The starting design was a nanobody modelled against [ribosomal protein bS18]-alanine N-acetyltransferase from Alcanivoracaceae. Every structure and binding outcome here was computed, not measured in an experiment.

Target: MAEITDHVRLRTMTSADLERVLAVEQACQLTPWSMANFRSCLSSGYRCKVATHEGEITGFMVLSAVLDEAHLLNIAVAPAWQRRGIARWMLEQAIARAVDEDMSVMYLEVRAGNRGARKLYKQLGFEICGRRPGYYRAEEGHEDAVLMTLML

Starting nanobody: QVQLVESGGALVQPGGSLRLSCAASGFSVSQYSMRWYRQAPGKEREWVAIILFFTGKTSYEDSVKGRFTISRDDARNTVYLQMNSLKPEDTAVYYCAKDNRGYAGDDFLSWGQGTQVTVSS

Predicted structure:
């Protein structure tokens, strides 16, 4: 776990990364973002990062920071790289930067049924602050979003 | 279904004031960051103001700081833009936008139809 992340690097996502990033997104998400969504994030100045291991993209993270609020918009780790601490490590980097910048809060939405992600966020200090009924599309109907915040 | 309906645009003289309203339906304005944009003839749509989701803090584009104030009324589910000391350069169509959570593949902003503000002598 810690050994693999000693060799993972976090760098700025570029448009050249987008096909590989989209492949990771499509492999991980029930309702994946489109290519247009990723292009919009790059052009809008969001914090778009890729996690790499020996040049291979292992995961990515997209975060919006406005004034003193940080919003985790998307995070995914390629299936072959999952359960090795990469998602936690990426989040730890983003949280440390937000603390250094004197941000007040980081928040996110997560599918109510995504117990793994919710457990990870709880371990990082996020707490439930709300719920959006039927927010996410699902294979049958809709799924609630749980809103979580980390006070900084 | 998310809807945003802007109103209050008018023809005013320089130095005048207007209050724009953005009536929202299909979601609560208190649960999302809300934004105002404007688009002058022949120009691209540009950001004007934001009110943040959690803290309620506001921020403004430099040319409108001190003259424009964004606010929201949770009971009426409405966002406002109070515009004072209007200048001819403020002439534009003004758009309200809901700052979406893009996690589910939705567009990042949901737009209203806009309201025309014209500032001329």
């Amino acid at each position: 776990m810690a050994e693999i992340t000693d060799h993972v690097r976090l760098r700025t996502m570029t448009s050249a990364d987008l096909e590989r990033v989209l492949a990771v997104e499509q492999a991980c998400q029930l309702t994946p973002w489109s290519m247009a969504n990723f292009r919009s994030c790059l052009s809008s100045g969001y914090r778009c990062k890729v996690a790499t291991h020996e040049g291979e993209i292992t995961g990515f993270m997209v975060l919006s920071a406005v004034l003193d609020e940080a919003h985790l918009l998307n995070i995914a780790v390629a299936p072959a790289w999952q359960r090795r601490g990469i998602a936690r490590w990426m989040l730890e980097q983003a949280i440390a930067r937000a603390v250094d910048e004197d941000m007040s809060v980081m928040y996110l939405e997560v599918r109510a049924g995504n117990r793994g992600a919710r457990k990870l966020y709880k371990q990082l200090g996020f707490e439930i602050c709300g719920r959006r009924p039927g927010y996410y599309r699902a294979e049958e109907g809709h799924e609630d979003a749980v809103l979580m915040t980390l006070m900084l | 279904q998310v809807q945003l309906v802007e109103s209050g645009g008018a023809l005013v003289q320089p130095g005048g004031s207007l209050r724009l309203s953005c009536a929202a339906s299909g979601f609560s304005v208190s649960q999302y960051s809300m934004r105002w944009y404007r688009q002058a003839p022949g120009k691209e749509r540009e950001w004007v103001a934001i009110i943040l989701f959690f803290t309620g803090k506001t921020s403004y584009e430099d040319s409108v700081k001190g003259r424009f104030t964004i606010s929201r009324d949770d009971a009426r589910n409405t966002v406002y833009l109070q515009m004072n000391s209007l200048k001819p350069e403020d002439t534009a169509v003004y758009y309200c936008a809901k700052d979406n959570r893009g996690y589910a593949g939705d567009d990042f902003l949901s737009w209203g139809q806009g309201t025309q503000v014209t500032v001329s002598s």

Numbering is sequential along each chain rather than by an antibody scheme. The binder's CDR2 lay across the target's strands and an adjoining loop, touching Val66 through Glu69, Tyr107, Leu147 and Thr149. CDR1 met the target's Arg132, while CDR3 reached its strand residue His71, loop residues including Trp33, Tyr135 and Tyr136, and helical Asn37 and Cys41.

## Round 1: F54L

Phe54 in CDR2 rested against the target's Thr149 and made a backbone hydrogen bond to Glu69. Leucine scored above the start and became the baseline. It kept both interactions and added packing against the target's Glu69, Val105 and Tyr107, suggesting that a smaller, branched side chain fitted these strands better than a flat ring.

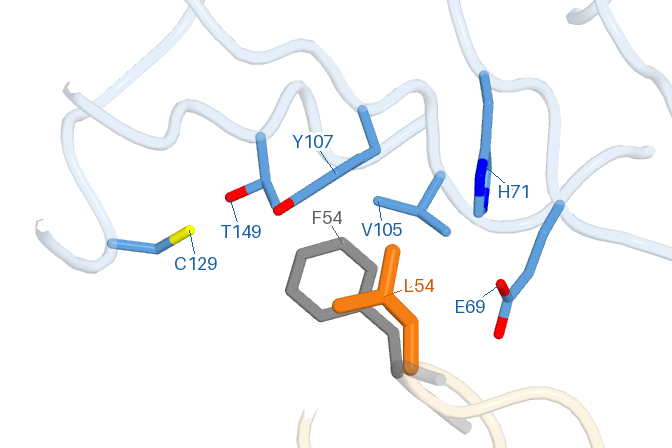
F54L near Glu69, Val105, Tyr107 and Thr149, with the old side chain gray, the new one orange and target residues blue. Each close-up shows one of several predicted models, with close polar atoms joined by dashes; the description keeps to bonds found in a majority of the models.

## Round 2: S59G

The binder's Ser59 leaned on the target's Leu67. Glycine was predicted to boost binding and was kept. It hardly reached Leu67, but binder Phe53 now packed against target Leu147 rather than His71, so removing the side chain may have let CDR2 settle differently.

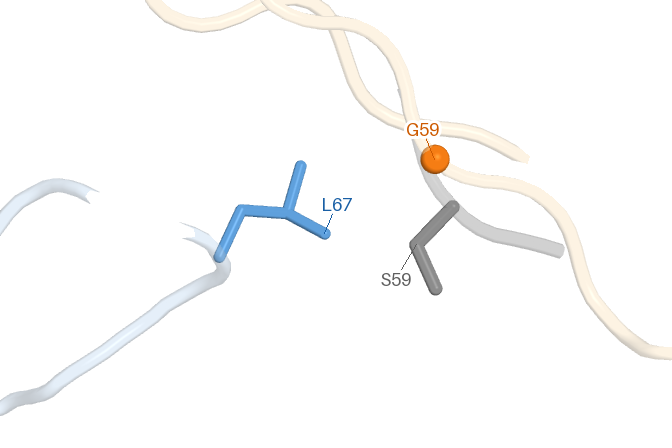
S59G beside target Leu67.

## Round 3: G102M

Gly102 in CDR3 only grazed the target's His71, Leu73, Glu109 and Tyr135. Methionine scored about level with the baseline, so glycine stayed. The long side chain found the target's Trp33 and Asn37, but contacts shifted elsewhere, possibly cancelling any gain.

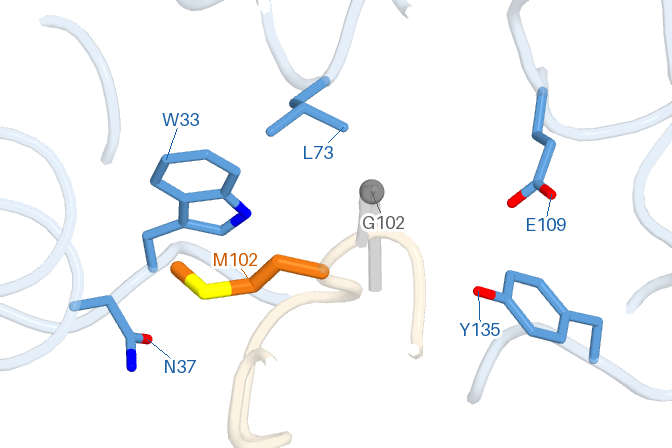
G102M among target Trp33, Asn37, Glu109 and Tyr135.

## Round 4: G102S

Serine added a small polar group at the same loosely engaged Gly102. The calculation had no real preference, and the baseline stood. Ser102 merely brushed the target's Trp33 and Tyr135, apparently finding no partner for its hydroxyl.

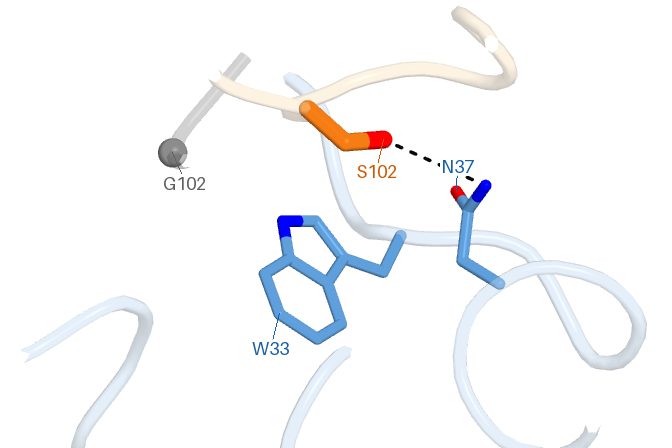
G102S near target Trp33 and Asn37, with the old binder overlaid on the new pose.

## Round 5: L52F+T58E

In CDR2, Leu52 nestled against the target's Val66, Leu67 and Glu69, while Thr58 scarcely met Leu67. The pair scored far below the baseline and was dropped. No reliable bound arrangement emerged, and this round alone could not separate the two replacements.

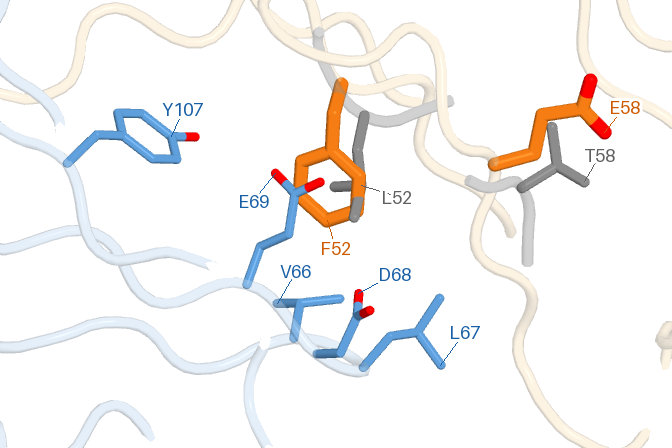
L52F+T58E by target Val66, Leu67, Asp68 and Glu69.

## Round 6: Y103L

Tyr103 in CDR3 lay against the target's Tyr135. Leucine was expected neither to help nor to hurt and was not kept. It contacted the target's Tyr135 and Tyr136, suggesting that this loop did not require an aromatic partner.

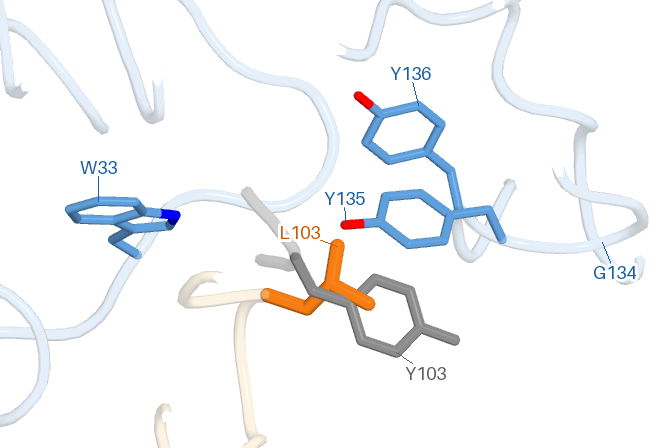
Y103L next to target Tyr135 and Tyr136.

## Round 7: G102A

Alanine put a methyl group on the binder's Gly102, still only in glancing contact with the target. The score was essentially unchanged, as was the baseline. Ala102 made a backbone hydrogen bond to the target's Trp33, perhaps merely replacing one to water.

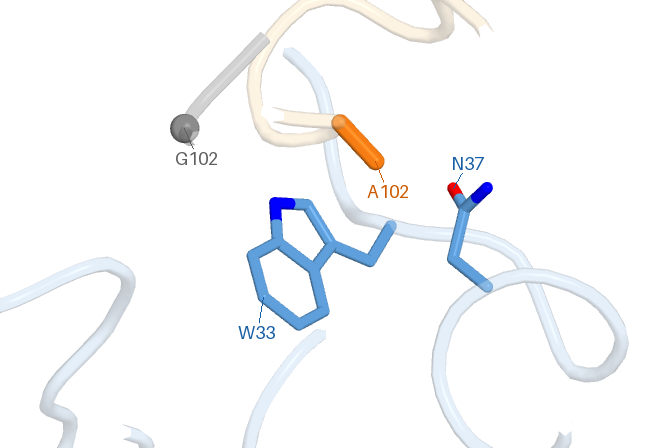
G102A near target Trp33 and Asn37, with the old binder superimposed on the new pose.

## Round 8: L52F

This time the binder's Leu52, seated against target Val66, Leu67 and Glu69, changed alone. Phenylalanine was strongly disfavored by the calculation and discarded. Again the binder could not be placed reliably, so L52F was enough to account for round 5. The rigid ring probably did not fit where leucine did.

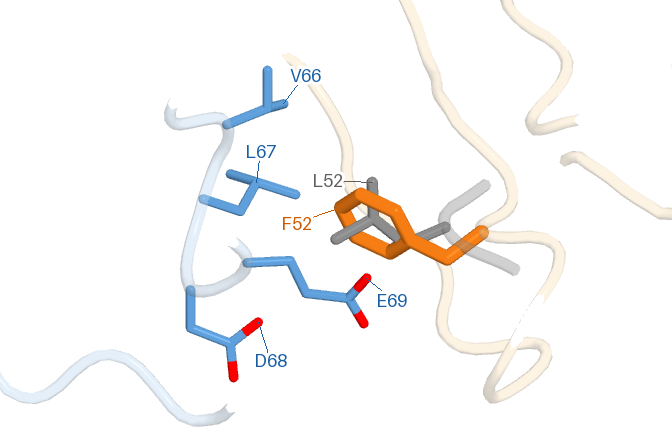
L52F by target Val66, Leu67 and Glu69.

## Round 9: F53K+R101W

The binder's Phe53 touched target Tyr107 and Leu147, and its Arg101 touched target His71. Together the replacements scored on a par with the baseline and were set aside. Lys53 kept Tyr107 but lost Leu147 and brought a positive charge near the target's Arg132, while Trp101 covered His71 and Leu73. A loss at one site may have offset a gain at the other.

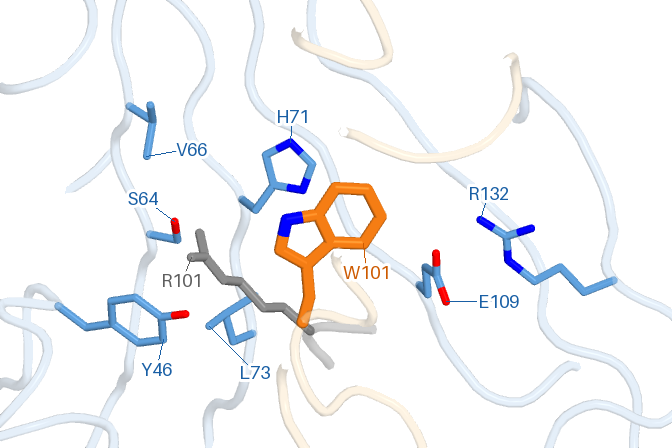
R101W near target His71 and Leu73.

## Round 10: R101G

Glycine removed the binder's Arg101 side chain from the target's His71. This was expected to help binding and entered the baseline. Gly101 made little contact itself, but neighbouring Gly102 gained a backbone hydrogen bond to target Glu109, while binder Phe108 left target Tyr46. Less bulk and more flexibility probably let the CDR3 backbone approach the strands.

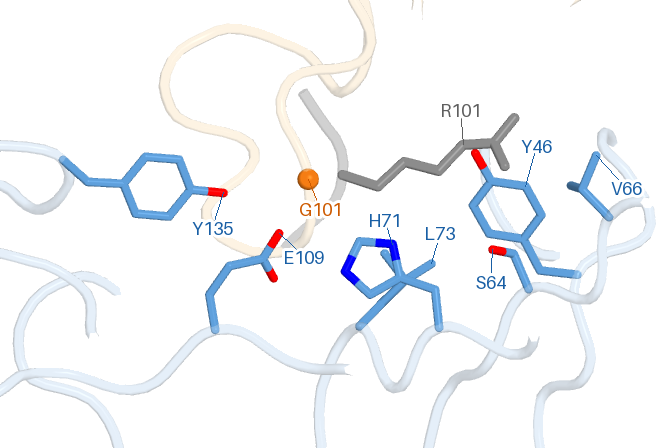
R101G among target His71, Leu73, Glu109 and Tyr135.

## Round 11: K57H

Lys57 in CDR2 formed a salt bridge with the target's Asp68. Predicted binding hardly moved with histidine, so lysine remained. His57 hydrogen-bonded to Asp68, and binder Asp106 gained a salt bridge to target Arg137, plausibly making up for the lost charge pair.

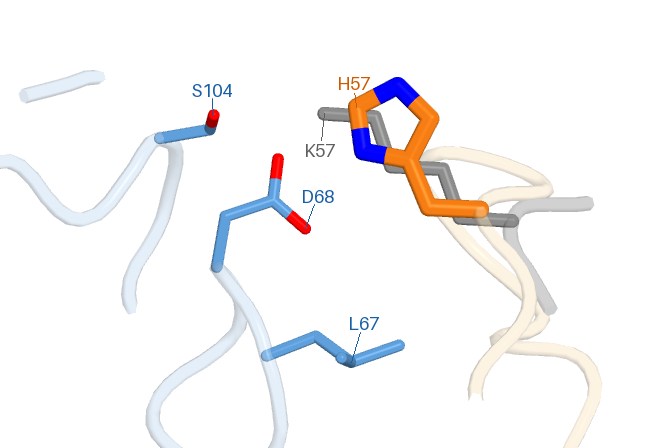
K57H beside target Leu67 and Asp68.

## Round 12: S33N+T55N

Ser33 in CDR1 skimmed the target's Tyr107, and Thr55 in CDR2 packed against and hydrogen-bonded to its Glu69. The double replacement was superior by the score and was carried forward.

Neither asparagine made much contact. Elsewhere, binder Ile50 shifted from target Val66 to Leu67, and binder Asp106 gained a backbone hydrogen bond to target Asn37, while Leu52 and Leu54 in CDR2 lost some packing. These contacts did not clearly explain the gain, and neither replacement was tested alone.

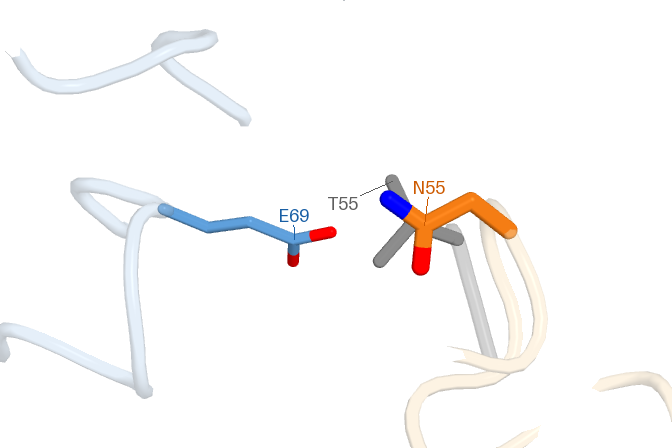
T55N beside target Glu69.

## Round 13: Y103G

By now the binder's Tyr103 lay along target Tyr135, Tyr136 and Arg137, with a backbone hydrogen bond to Tyr135. Glycine roughly tied with the baseline and was not adopted. That bond survived, although the packing and binder Gly102's bond to Tyr135 disappeared. The ring apparently contributed little overall.

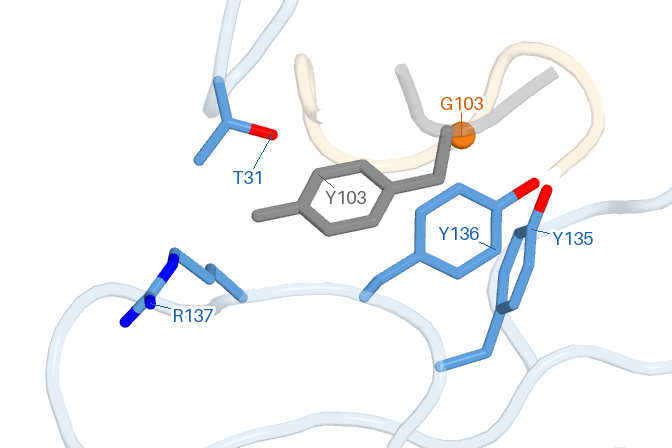
Y103G near target Tyr135, Tyr136 and Arg137.

## Round 14: N100D

Asn100 in CDR3 made a backbone hydrogen bond to the target's Tyr135. Aspartate was predicted to diminish binding, so asparagine stayed. Asp100 kept its bond while binder Gly102 lost its own to Tyr135, but that loss had been tolerated in round 13. The added negative charge may have been responsible, though the contacts did not show how.

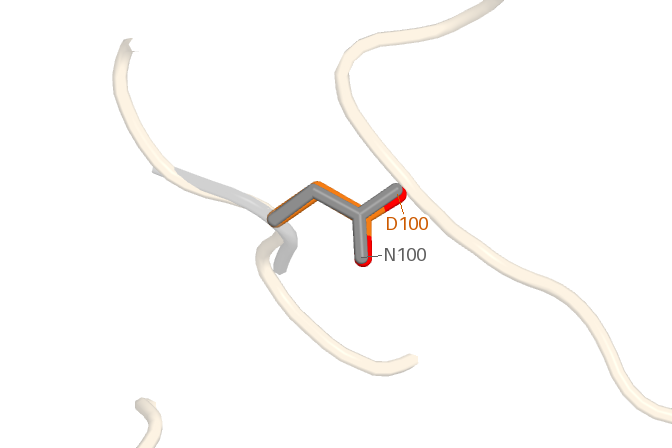
N100D, with no target residue close enough to draw.

## Round 15: G105R

Gly105 in CDR3 had no consistent target contact. Arginine was neither favored nor disfavored, and the baseline held. Binder Tyr103 and Ala104 gained contacts with target Thr31 and Asn37, respectively, but repulsion between the new arginine and the target's Arg137 may have offset them.

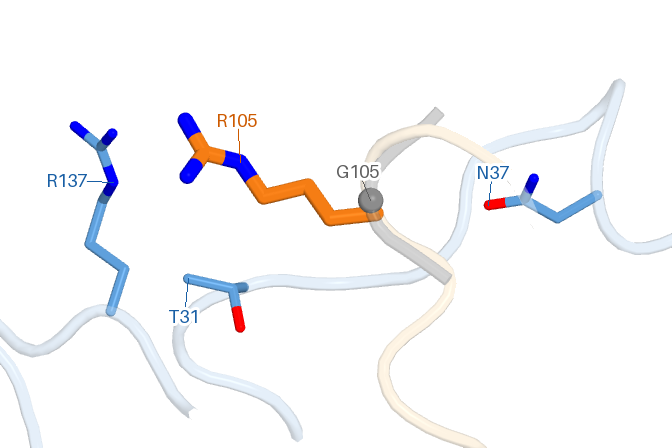
G105R near target Thr31, Asn37 and Arg137.

## Round 16: G105Y

Tyrosine placed an uncharged ring at the binder's unengaged Gly105. It scored much like glycine and was not retained. The ring lay against target Thr31 and Arg137, but binder Asp106 lost its hydrogen bond to target Asn37, perhaps an even trade.

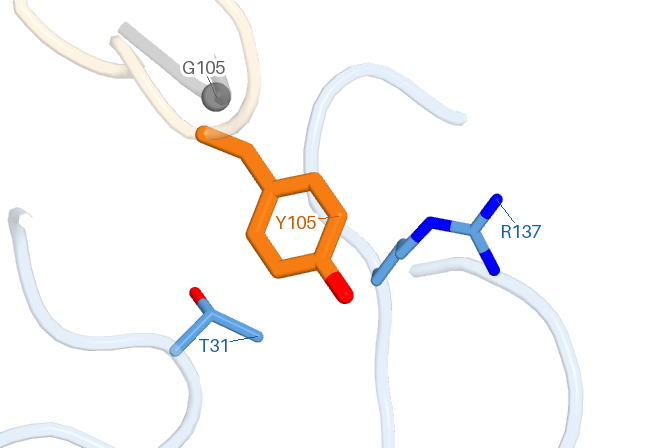
G105Y beside target Thr31 and Arg137.

## The resulting design and the target's preferences

The best design was the round 12 baseline, S33N+F54L+T55N+S59G+R101G. It scored far above the start, with a confidently predicted interface.

Final nanobody: QVQLVESGGALVQPGGSLRLSCAASGFSVSQYNMRWYRQAPGKEREWVAIILFLNGKTGYEDSVKGRFTISRDDARNTVYLQMNSLKPEDTAVYYCAKDNGGYAGDDFLSWGQGTQVTVSS

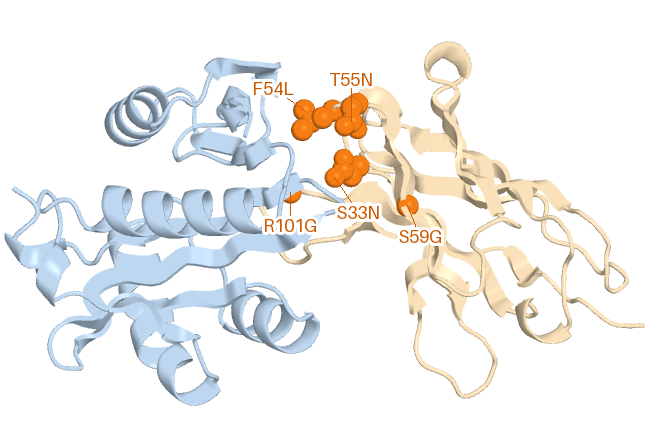
The final complex, with the target pale blue, the binder pale orange and side chains differing from the start as orange spheres.

The predictions favored a closely fitted hydrophobic CDR2: Leu52 against target Leu67 and Glu69, Phe53 against Tyr107 and Leu147, and Leu54 against Tyr107 and Thr149. The target's Asp68 accepted lysine or histidine at binder position 57. Glycine was preferred at 59, as were asparagines at 33 and 55 when introduced together.

In CDR3, they favored glycine at 101, with nearby residues making backbone hydrogen bonds to target Trp33, Asn37, Glu109 and Tyr135. Binder Phe108 covered target Trp33, Asn37 and Cys41, and binder Gln31 and Tyr32 held target Arg132, though these positions were never varied. The alternatives tried at binder positions 102, 103 and 105 brought no clear benefit, even when they added contacts. By the calculation, the things to avoid were aspartate at 100, phenylalanine in place of leucine at 54 and, above all, phenylalanine at 52.